The target was a DUF6968 domain-containing protein from Streptomyces, and the sequence used may be a single domain of it. Its binding site spanned a strand, the neighbouring helices and loops rich in charged residues.

Target sequence: MTGGSVVDIQLGEVIAHRDVVADRKDGSSFPVAVRLWAPRRDSDPAGDWVCPCRLDGLGESRVWMIHGIDAVQALQLAFVCLKGQLAAVAEEEGLTFTWLGESGLAPGDVLG

The starting binder was an antibody Fv: VH: QVQLQQSGADLVRPGASVKLSCTASGFTLTEYTMHWVKQRPEQGLEWIGRINPEDGITKYAPKFQDKATLTADTSSNTAYLQLSSLTSEDTAVYYCGRYESPTSWGQGTTLTVSS VL: DIVMTQSQKLMSTSVGDRVSITCKASQIAYMLLAWYQQKPGQSPKPLIYLAKVRHTGVPDRFTGSGSGTDFTLTINNVQSDDLADYFCLQFASPRYTFGAGTKLELK

This is the structural model for those sequences.
Amino acid sequence: MTGGSVVDIQLGEVIAHRDVVADRKDGSSFPVAVRLWAPRRDSDPAGDWVCPCRLDGLGESRVWMIHGIDAVQALQLAFVCLKGQLAAVAEEEGLTFTWLGESGLAPGDVLG
Amino acid sequence: QVQLQQSGADLVRPGASVKLSCTASGFTLTEYTMHWVKQRPEQGLEWIGRINPEDGITKYAPKFQDKATLTADTSSNTAYLQLSSLTSEDTAVYYCGRYESPTSWGQGTTLTVSS
Amino acid sequence: DIVMTQSQKLMSTSVGDRVSITCKASQIAYMLLAWYQQKPGQSPKPLIYLAKVRHTGVPDRFTGSGSGTDFTLTINNVQSDDLADYFCLQFASPRYTFGAGTKLELK
Repeated sequence: MTGGSVVDIQLGEVIAHRDVVADRKDGSSFPVAVRLWAPRRDSDPAGDWVCPCRLDGLGESRVWMIHGIDAVQALQLAFVCLKGQLAAVAEEEGLTFTWLGESGLAPGDVLG
Repeated sequence: QVQLQQSGADLVRPGASVKLSCTASGFTLTEYTMHWVKQRPEQGLEWIGRINPEDGITKYAPKFQDKATLTADTSSNTAYLQLSSLTSEDTAVYYCGRYESPTSWGQGTTLTVSS
Repeated sequence: DIVMTQSQKLMSTSVGDRVSITCKASQIAYMLLAWYQQKPGQSPKPLIYLAKVRHTGVPDRFTGSGSGTDFTLTINNVQSDDLADYFCLQFASPRYTFGAGTKLELK
């Protein structure tokens, strides 16, 4: 699958991303990526702001459309959602993370 | 304005298959994850699964893994739920919803499975 | 899968009361929980997501609280329009699950 699909254009600009390594208890590792797009108004004229965000490498890629009353709230809640998703999978699968050469990191160390 | 318009009520025989539709207006279907939910008469809500219409990737609840198939047609801005090998336990209202915590819901489609 | 338990299937209340509807997750769900309201013959209506964030248009007498495994929807100053079924939904696991629901009625 190539980048540059019509859908990629509609999501707008990636405003933040971070690549880390997920480390399993058995010593194997795999890449995990976090991406956020710029908050934008929902297509509904009376709707909230939406901050698209994505967590890759944990089986399925999926985009989360996080809503907030304004752009700031949507962005803040996108981080809450991403951190929660990362933490839930990390606990279920027994993962820790490596970022910038530092290993044994918890999800909060990855997304702050 | 954002709307999810679902197909009309359906009456089907046991053993048959049915394909329910959910057409989006006021937004582009491929920008959102679409969810499907089942509700049997006077019972609670059951999550069936979700589809990312951009790439067609799906996830199902275990109960529905061999019962339901989710698809999307981006050209018609429509999501579909196909149910196979119908039994009386499939008699329910089926809802489609937008977002990861579905914020917008369709009006529901009543499916009746009767011999 | 994460089992969501709403131990209160039916709650009787009066207009003006404060009620609390609980939802307990079998595994940590962090903040990844939503609350829905449903009236007979209607689609579910979103109330709260990320455990405590009100959806646009939801009155501030509805508040969500909790994190981890124990979650509460509180309705202050109950109105007759609030009489409905209430469901929690977890979206922490890749496979979502609803609680069985709590019916709020007058008495």

Numbering runs sequentially along each chain, not by an antibody scheme. Every statement about binding here comes from a computed assessment of a modelled structure, not from measurement.

In the starting model, the heavy chain reached the target's N-terminal stretch at V7 and Q10 and its loops around D42 and E60. The light chain lay along the target helix bearing L77 to E91, and both chains met the strand from W64 to H67. This design was the first running best, and each step edited whichever design then held that place.

Step 1 made heavy-chain E100V, and predicted affinity fell. The glutamate in CDR-H3 had rested against target W64. With valine, the complex could not be modelled reliably, so there were no new contacts to explain the result.

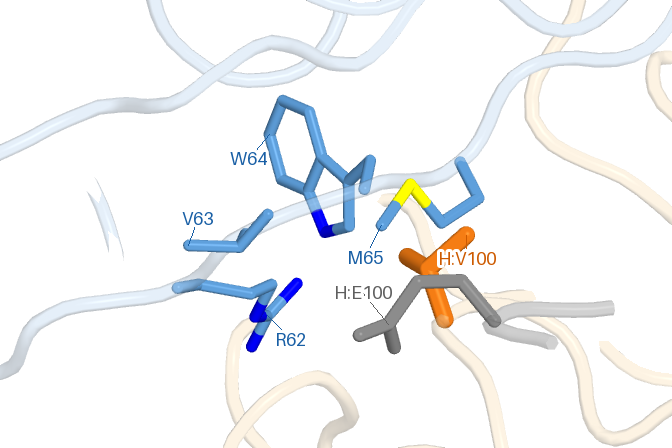
Heavy-chain E100V beside target R62, W64 and M65, with the old side chain in gray, the new one in orange and target residues in blue. Throughout, dashed lines are the polar contacts of just the one model drawn; the text follows the consensus of the predictions, so the two can differ.

Step 2, heavy-chain K59L + light-chain L32I, gave weaker predicted binding. The lysine had only grazed target E60, while the leucine had sat against target C81, G84 and Q85. The variant's placement was uncertain, and neither edit could be singled out.

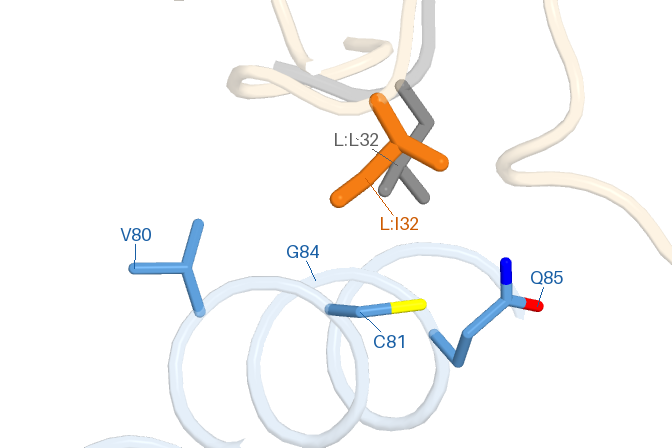
Light-chain L32I near target C81, G84 and Q85.

With heavy-chain E31L in step 3, predicted affinity rose sharply. This CDR-H1 glutamate had touched target Q10 and formed a salt bridge with target R40. Leucine gave up the bridge and nestled against target V7, Q10 and L11. Exposed salt bridges compete with water, so covering this largely nonpolar patch was probably worth more. The variant became the running best.

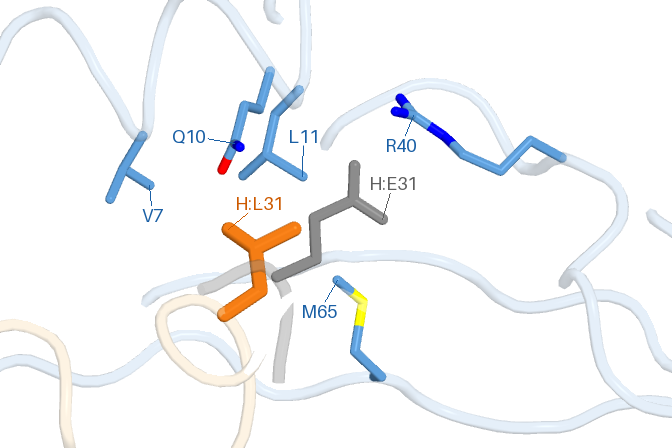
Heavy-chain E31L among target V7, Q10, L11 and R40.

Step 4 tried heavy-chain L31A + light-chain Y96R, and predicted binding was much weaker. Alanine only skimmed the patch that leucine had covered. In CDR-L3, arginine exchanged tyrosine's faint contact with target R62 for faint ones with target E60 and W64. Salt bridges from heavy-chain R98 to target D42 and heavy-chain E100 to target R62 also disappeared. Lost nonpolar packing is a plausible cause, although the arginine may have contributed.

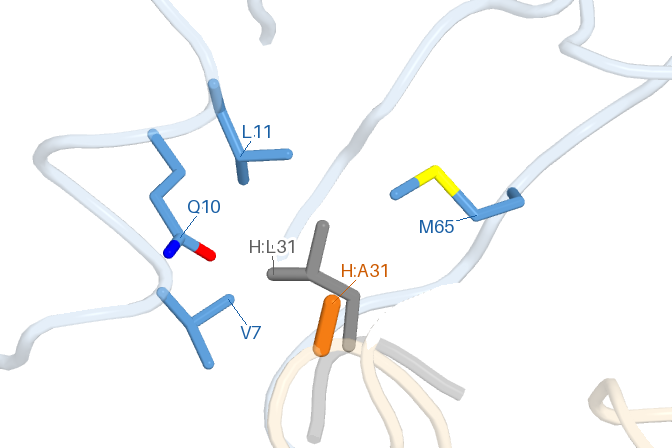
Heavy-chain L31A with target V7, Q10 and L11.

Heavy-chain Y32D, in step 5, left predicted affinity about level and was not kept. Aspartate surrendered most of the ring's contact with target M65, and the heavy-chain R98 bridge to target D42 was among the other losses. New hydrogen bonds from heavy-chain T30 to target Q10 and heavy-chain T33 to target R62 may have compensated.

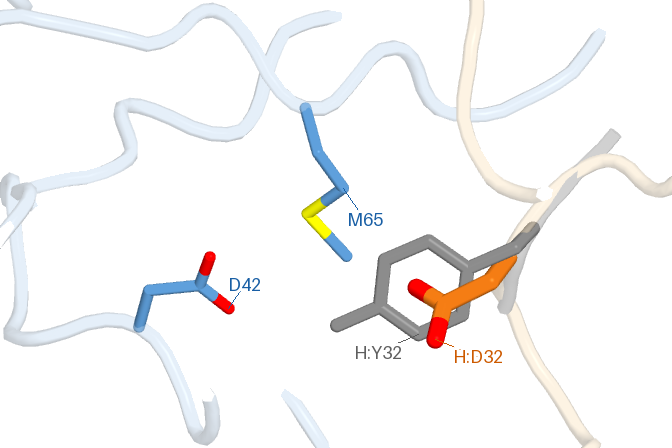
Heavy-chain Y32D beside target D42 and M65.

Step 6 introduced light-chain V53A, and predicted binding grew stronger. Valine in CDR-L2 had leaned on target L77, which alanine scarcely reached. Elsewhere, heavy-chain T103 met target H67, and hydrogen bonds formed from heavy-chain T33 to target R62 and light-chain H55 to target D48. The smaller side chain may have let the Fv settle differently. It joined heavy-chain E31L in the running best.

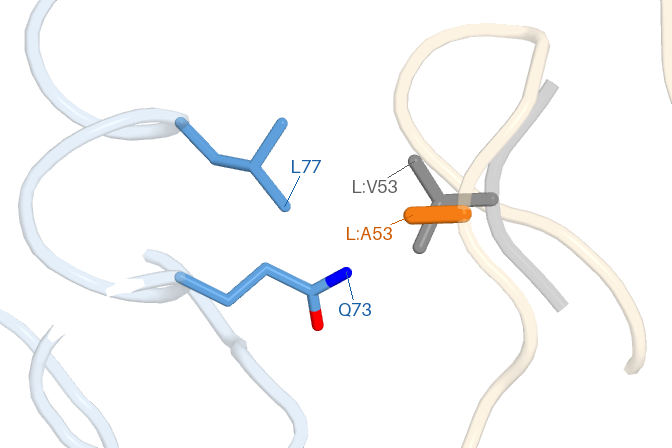
Light-chain V53A near target Q73 and L77.

After heavy-chain E54D in step 7, predicted affinity fell. The CDR-H2 glutamate had hydrogen-bonded to target S5 and lain against target V7, but aspartate kept only the V7 contact. The charge was unchanged, which suggests that reach mattered. A new hydrogen bond from light-chain Y96 to target R62 was apparently insufficient compensation.

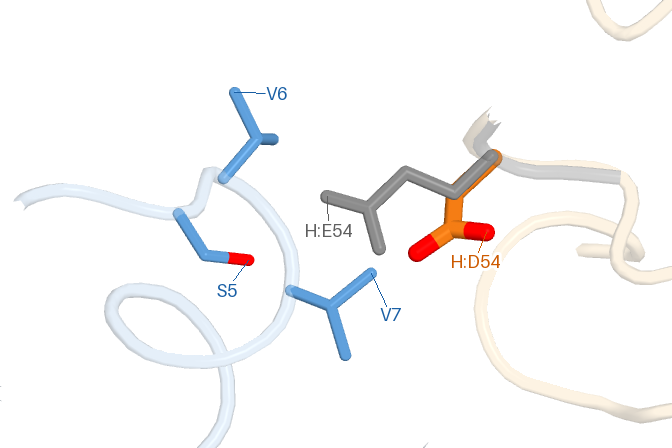
Heavy-chain E54D alongside target S5, V6 and V7.

Step 8 combined heavy-chain L31K + light-chain L32I, and predicted affinity fell steeply. Lysine lost leucine's packing with target V7 and Q10 and merely brushed target M65, while heavy-chain E54 let go of target S5 and V7. Isoleucine held target C81 and G84 but not Q85. A charge probably suited the N-terminal patch poorly, though either edit could have been costly.

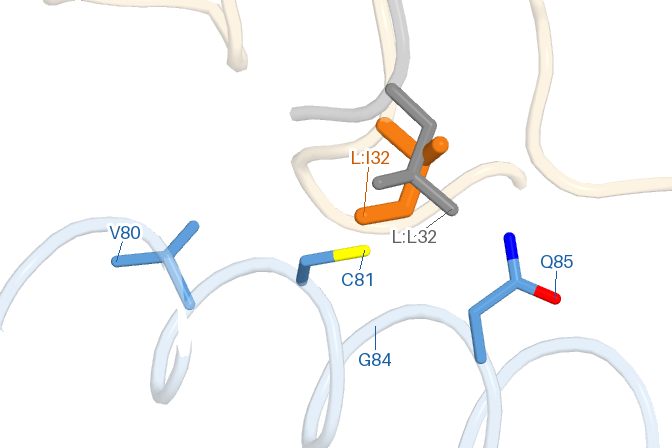
Light-chain L32I with target V80, C81, G84 and Q85.

For heavy-chain Y99W + light-chain L32V, step 9, predicted binding was far weaker. The CDR-H3 tyrosine had hydrogen-bonded to target D42 and lain over target M65 and H67. Tryptophan, bulkier and lacking the hydroxyl, found no stable contact. Valine lost target Q85, as isoleucine had. Both branch close to the backbone and may fit this helix less well than leucine, but neither was tested alone.

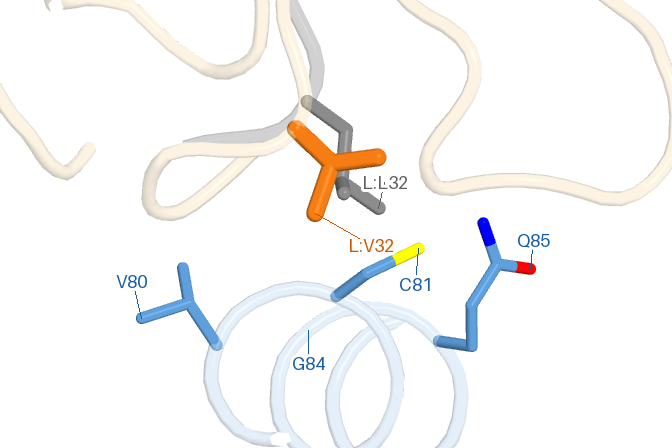
Light-chain L32V beside target C81, G84 and Q85.

Step 10 paired heavy-chain N52W + light-chain L32I and brought a large fall in predicted affinity. Asparagine had hovered at the target's E60 to R62 loop, whereas tryptophan pressed against target V7, R62 and V63. However, isoleucine again missed target Q85, heavy-chain E100 lost its packing with target R62, and light-chain H55 lost its bond to target D48. Extra contact at one position did not make a better interface overall.

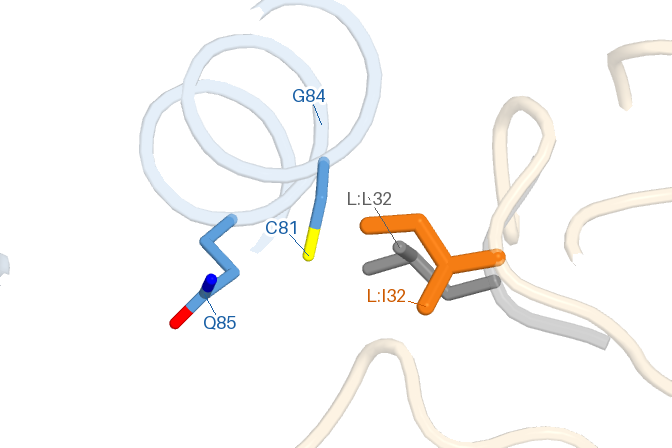
Light-chain L32I facing target C81, G84 and Q85.

Light-chain Y30L weakened predicted binding in step 11. The CDR-L1 tyrosine had covered target A87 and A88 and hydrogen-bonded to the A87 backbone. Leucine touched target G84 instead. Small helix residues leave room for a ring to approach the backbone, and the shorter, nonpolar leucine probably could not exploit that.

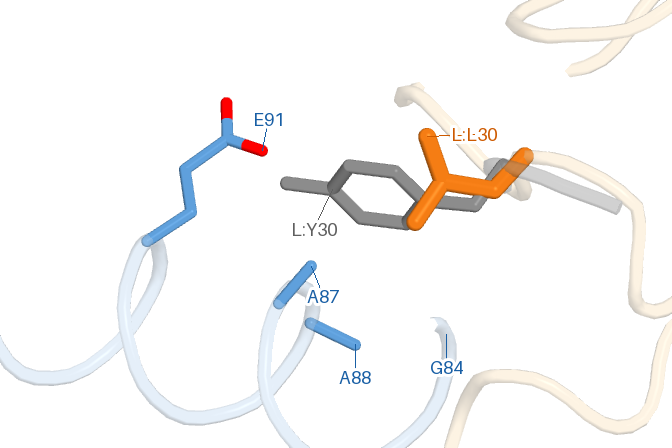
Light-chain Y30L near target G84, A87, A88 and E91.

In step 12, light-chain Y49F made little difference to predicted affinity and was set aside. Both rings at this framework position rested on target H67, and phenylalanine also reached target L77. The hydroxyl therefore seemed dispensable.

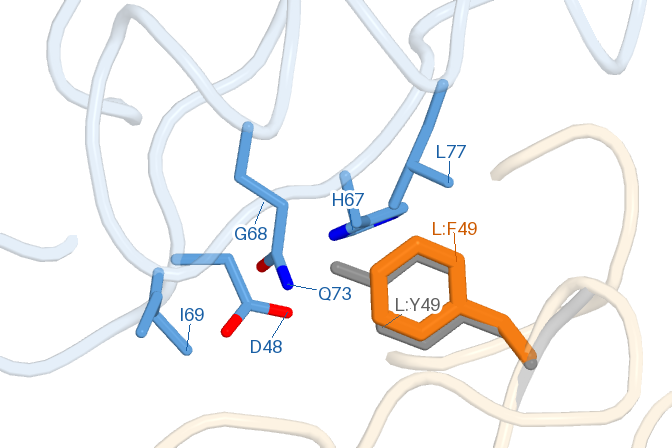
Light-chain Y49F among target D48, H67 and L77.

Step 13 made heavy-chain R50G + N52H, and predicted binding became much weaker. Glycine removed a salt bridge to target E60 and packing with target R62, along with a close approach to the latter's like charge. Histidine packed against target R62 and hydrogen-bonded to it, and heavy-chain K59 took up a bridge to target E60. These replacements may not have matched the arginine, although the edits were not separated and more distant contacts also went.

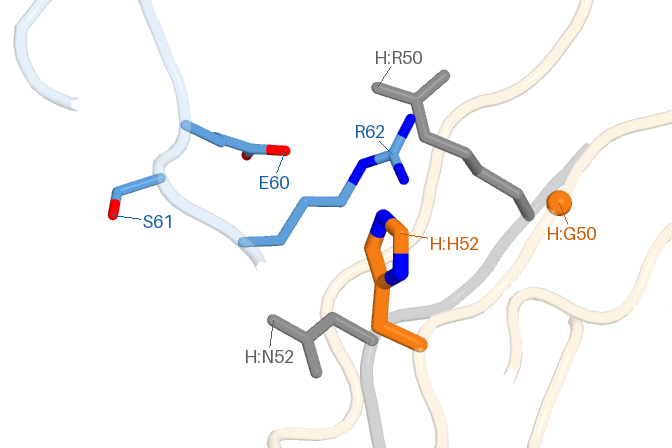
Heavy-chain R50G + N52H beside target E60, S61 and R62.

With heavy-chain E54F in step 14, predicted affinity fell a long way. Phenylalanine lay against target V6 and V7 but could not hydrogen-bond to target S5, and heavy-chain T33 and E100 lost contacts with target R62. Despite the nearby valines, this position appeared to need its polar end.

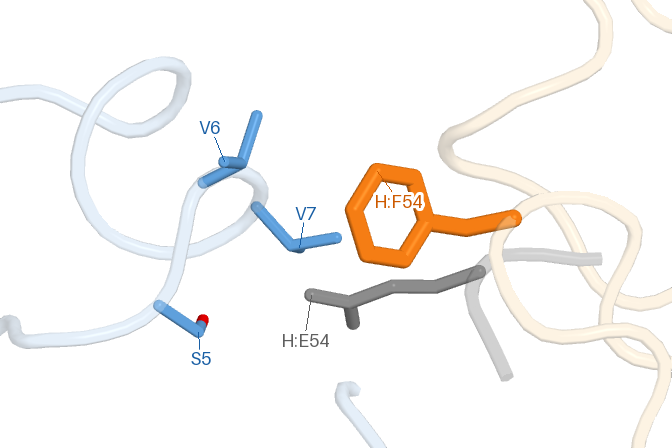
Heavy-chain E54F with target S5, V6 and V7.

Step 15, heavy-chain N52S + light-chain L50F, greatly weakened predicted binding. Serine, like asparagine, hardly touched the target. Phenylalanine kept leucine's contacts with target L77 and C81 and added target I66 and V80, but heavy-chain E54 lost its bond to target S5 and heavy-chain E100 its packing with target R62. The larger ring may have shifted the Fv, though serine's part remained unknown.

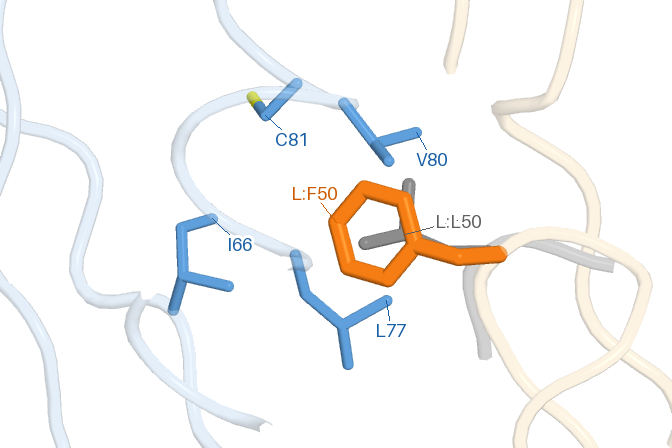
Light-chain L50F among target I66, L77, V80 and C81.

Heavy-chain E54Q followed in step 16, and predicted affinity fell. Glutamine stayed against target V7 but lost the bond to target S5, as aspartate and phenylalanine had. Since it matches glutamate's length without its charge, the series suggested that both properties mattered.

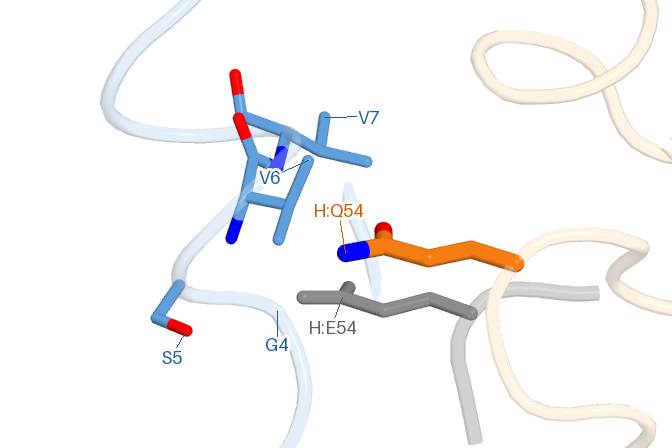
Heavy-chain E54Q near target S5, V6 and V7.

Step 17 brought heavy-chain T30I + light-chain M31K, and predicted binding was much stronger. Isoleucine packed against target V7, which threonine had only grazed, while lysine kept methionine's contact with target V80. Light-chain Y96 gained a hydrogen bond to target R62 as heavy-chain T33 lost its own, and heavy-chain I57 left target E60. Better coverage of the nonpolar patch is a reasonable explanation, but the credit could not be divided. Both edits entered the running best.

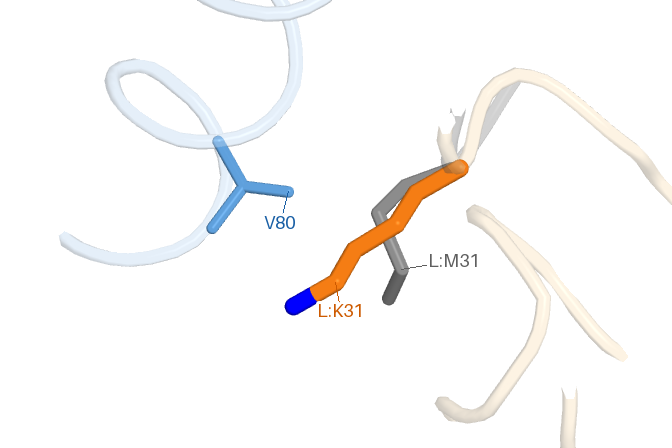
Light-chain M31K beside target V80.

In step 18, heavy-chain I30L left predicted affinity essentially unchanged. Leucine touched target V6 as well as V7, suggesting that either aliphatic shape could serve here. The running best kept isoleucine.

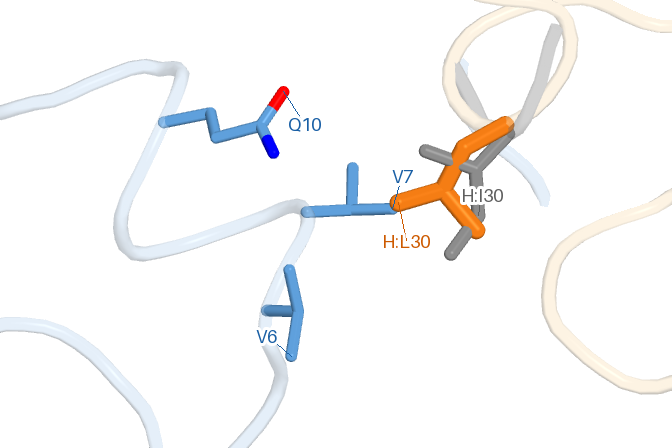
Heavy-chain I30L with target V6, V7 and Q10.

The best design overall carried heavy-chain T30I + E31L and light-chain M31K + V53A, and its predicted binding was far stronger than at the start, with a confidently modelled interface.

Final sequence: VH: QVQLQQSGADLVRPGASVKLSCTASGFTLILYTMHWVKQRPEQGLEWIGRINPEDGITKYAPKFQDKATLTADTSSNTAYLQLSSLTSEDTAVYYCGRYESPTSWGQGTTLTVSS VL: DIVMTQSQKLMSTSVGDRVSITCKASQIAYKLLAWYQQKPGQSPKPLIYLAKARHTGVPDRFTGSGSGTDFTLTINNVQSDDLADYFCLQFASPRYTFGAGTKLELK

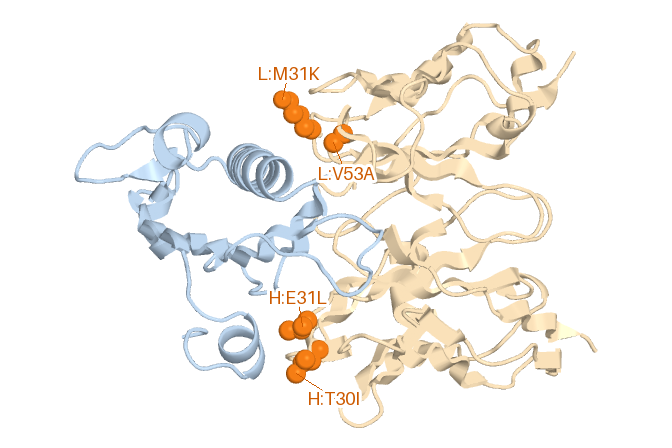
The whole final complex, with the target in pale blue, the binder in pale orange and side chains that differ from the start as orange spheres.

Against this target, the predictions favored nonpolar side chains over the V7 patch: leucine at heavy-chain 31 and, less certainly, isoleucine or leucine at heavy-chain 30. Beside them they favored glutamate at heavy-chain 54, which in the final model bonded to target S5 and formed a salt bridge with target R54. Heavy-chain Y99 and E100 covered the target strand, while heavy-chain R50, R98 and E100 paired with target E60, D42 and R62, respectively. On the light chain, the preferred design had tyrosine at 30, leucines at 32 and 50, an aromatic ring at 49 and a small residue at 53, with lysine at least tolerated at 31.

The predictions argued against replacing heavy-chain E54 or E100 or light-chain Y30, and against glutamate at heavy-chain 31. On the weaker evidence of paired edits, they also disfavored alanine or lysine there, removal of heavy-chain R50, isoleucine or valine at light-chain 32, and bulkier rings at heavy-chain 52 and 99 or light-chain 50.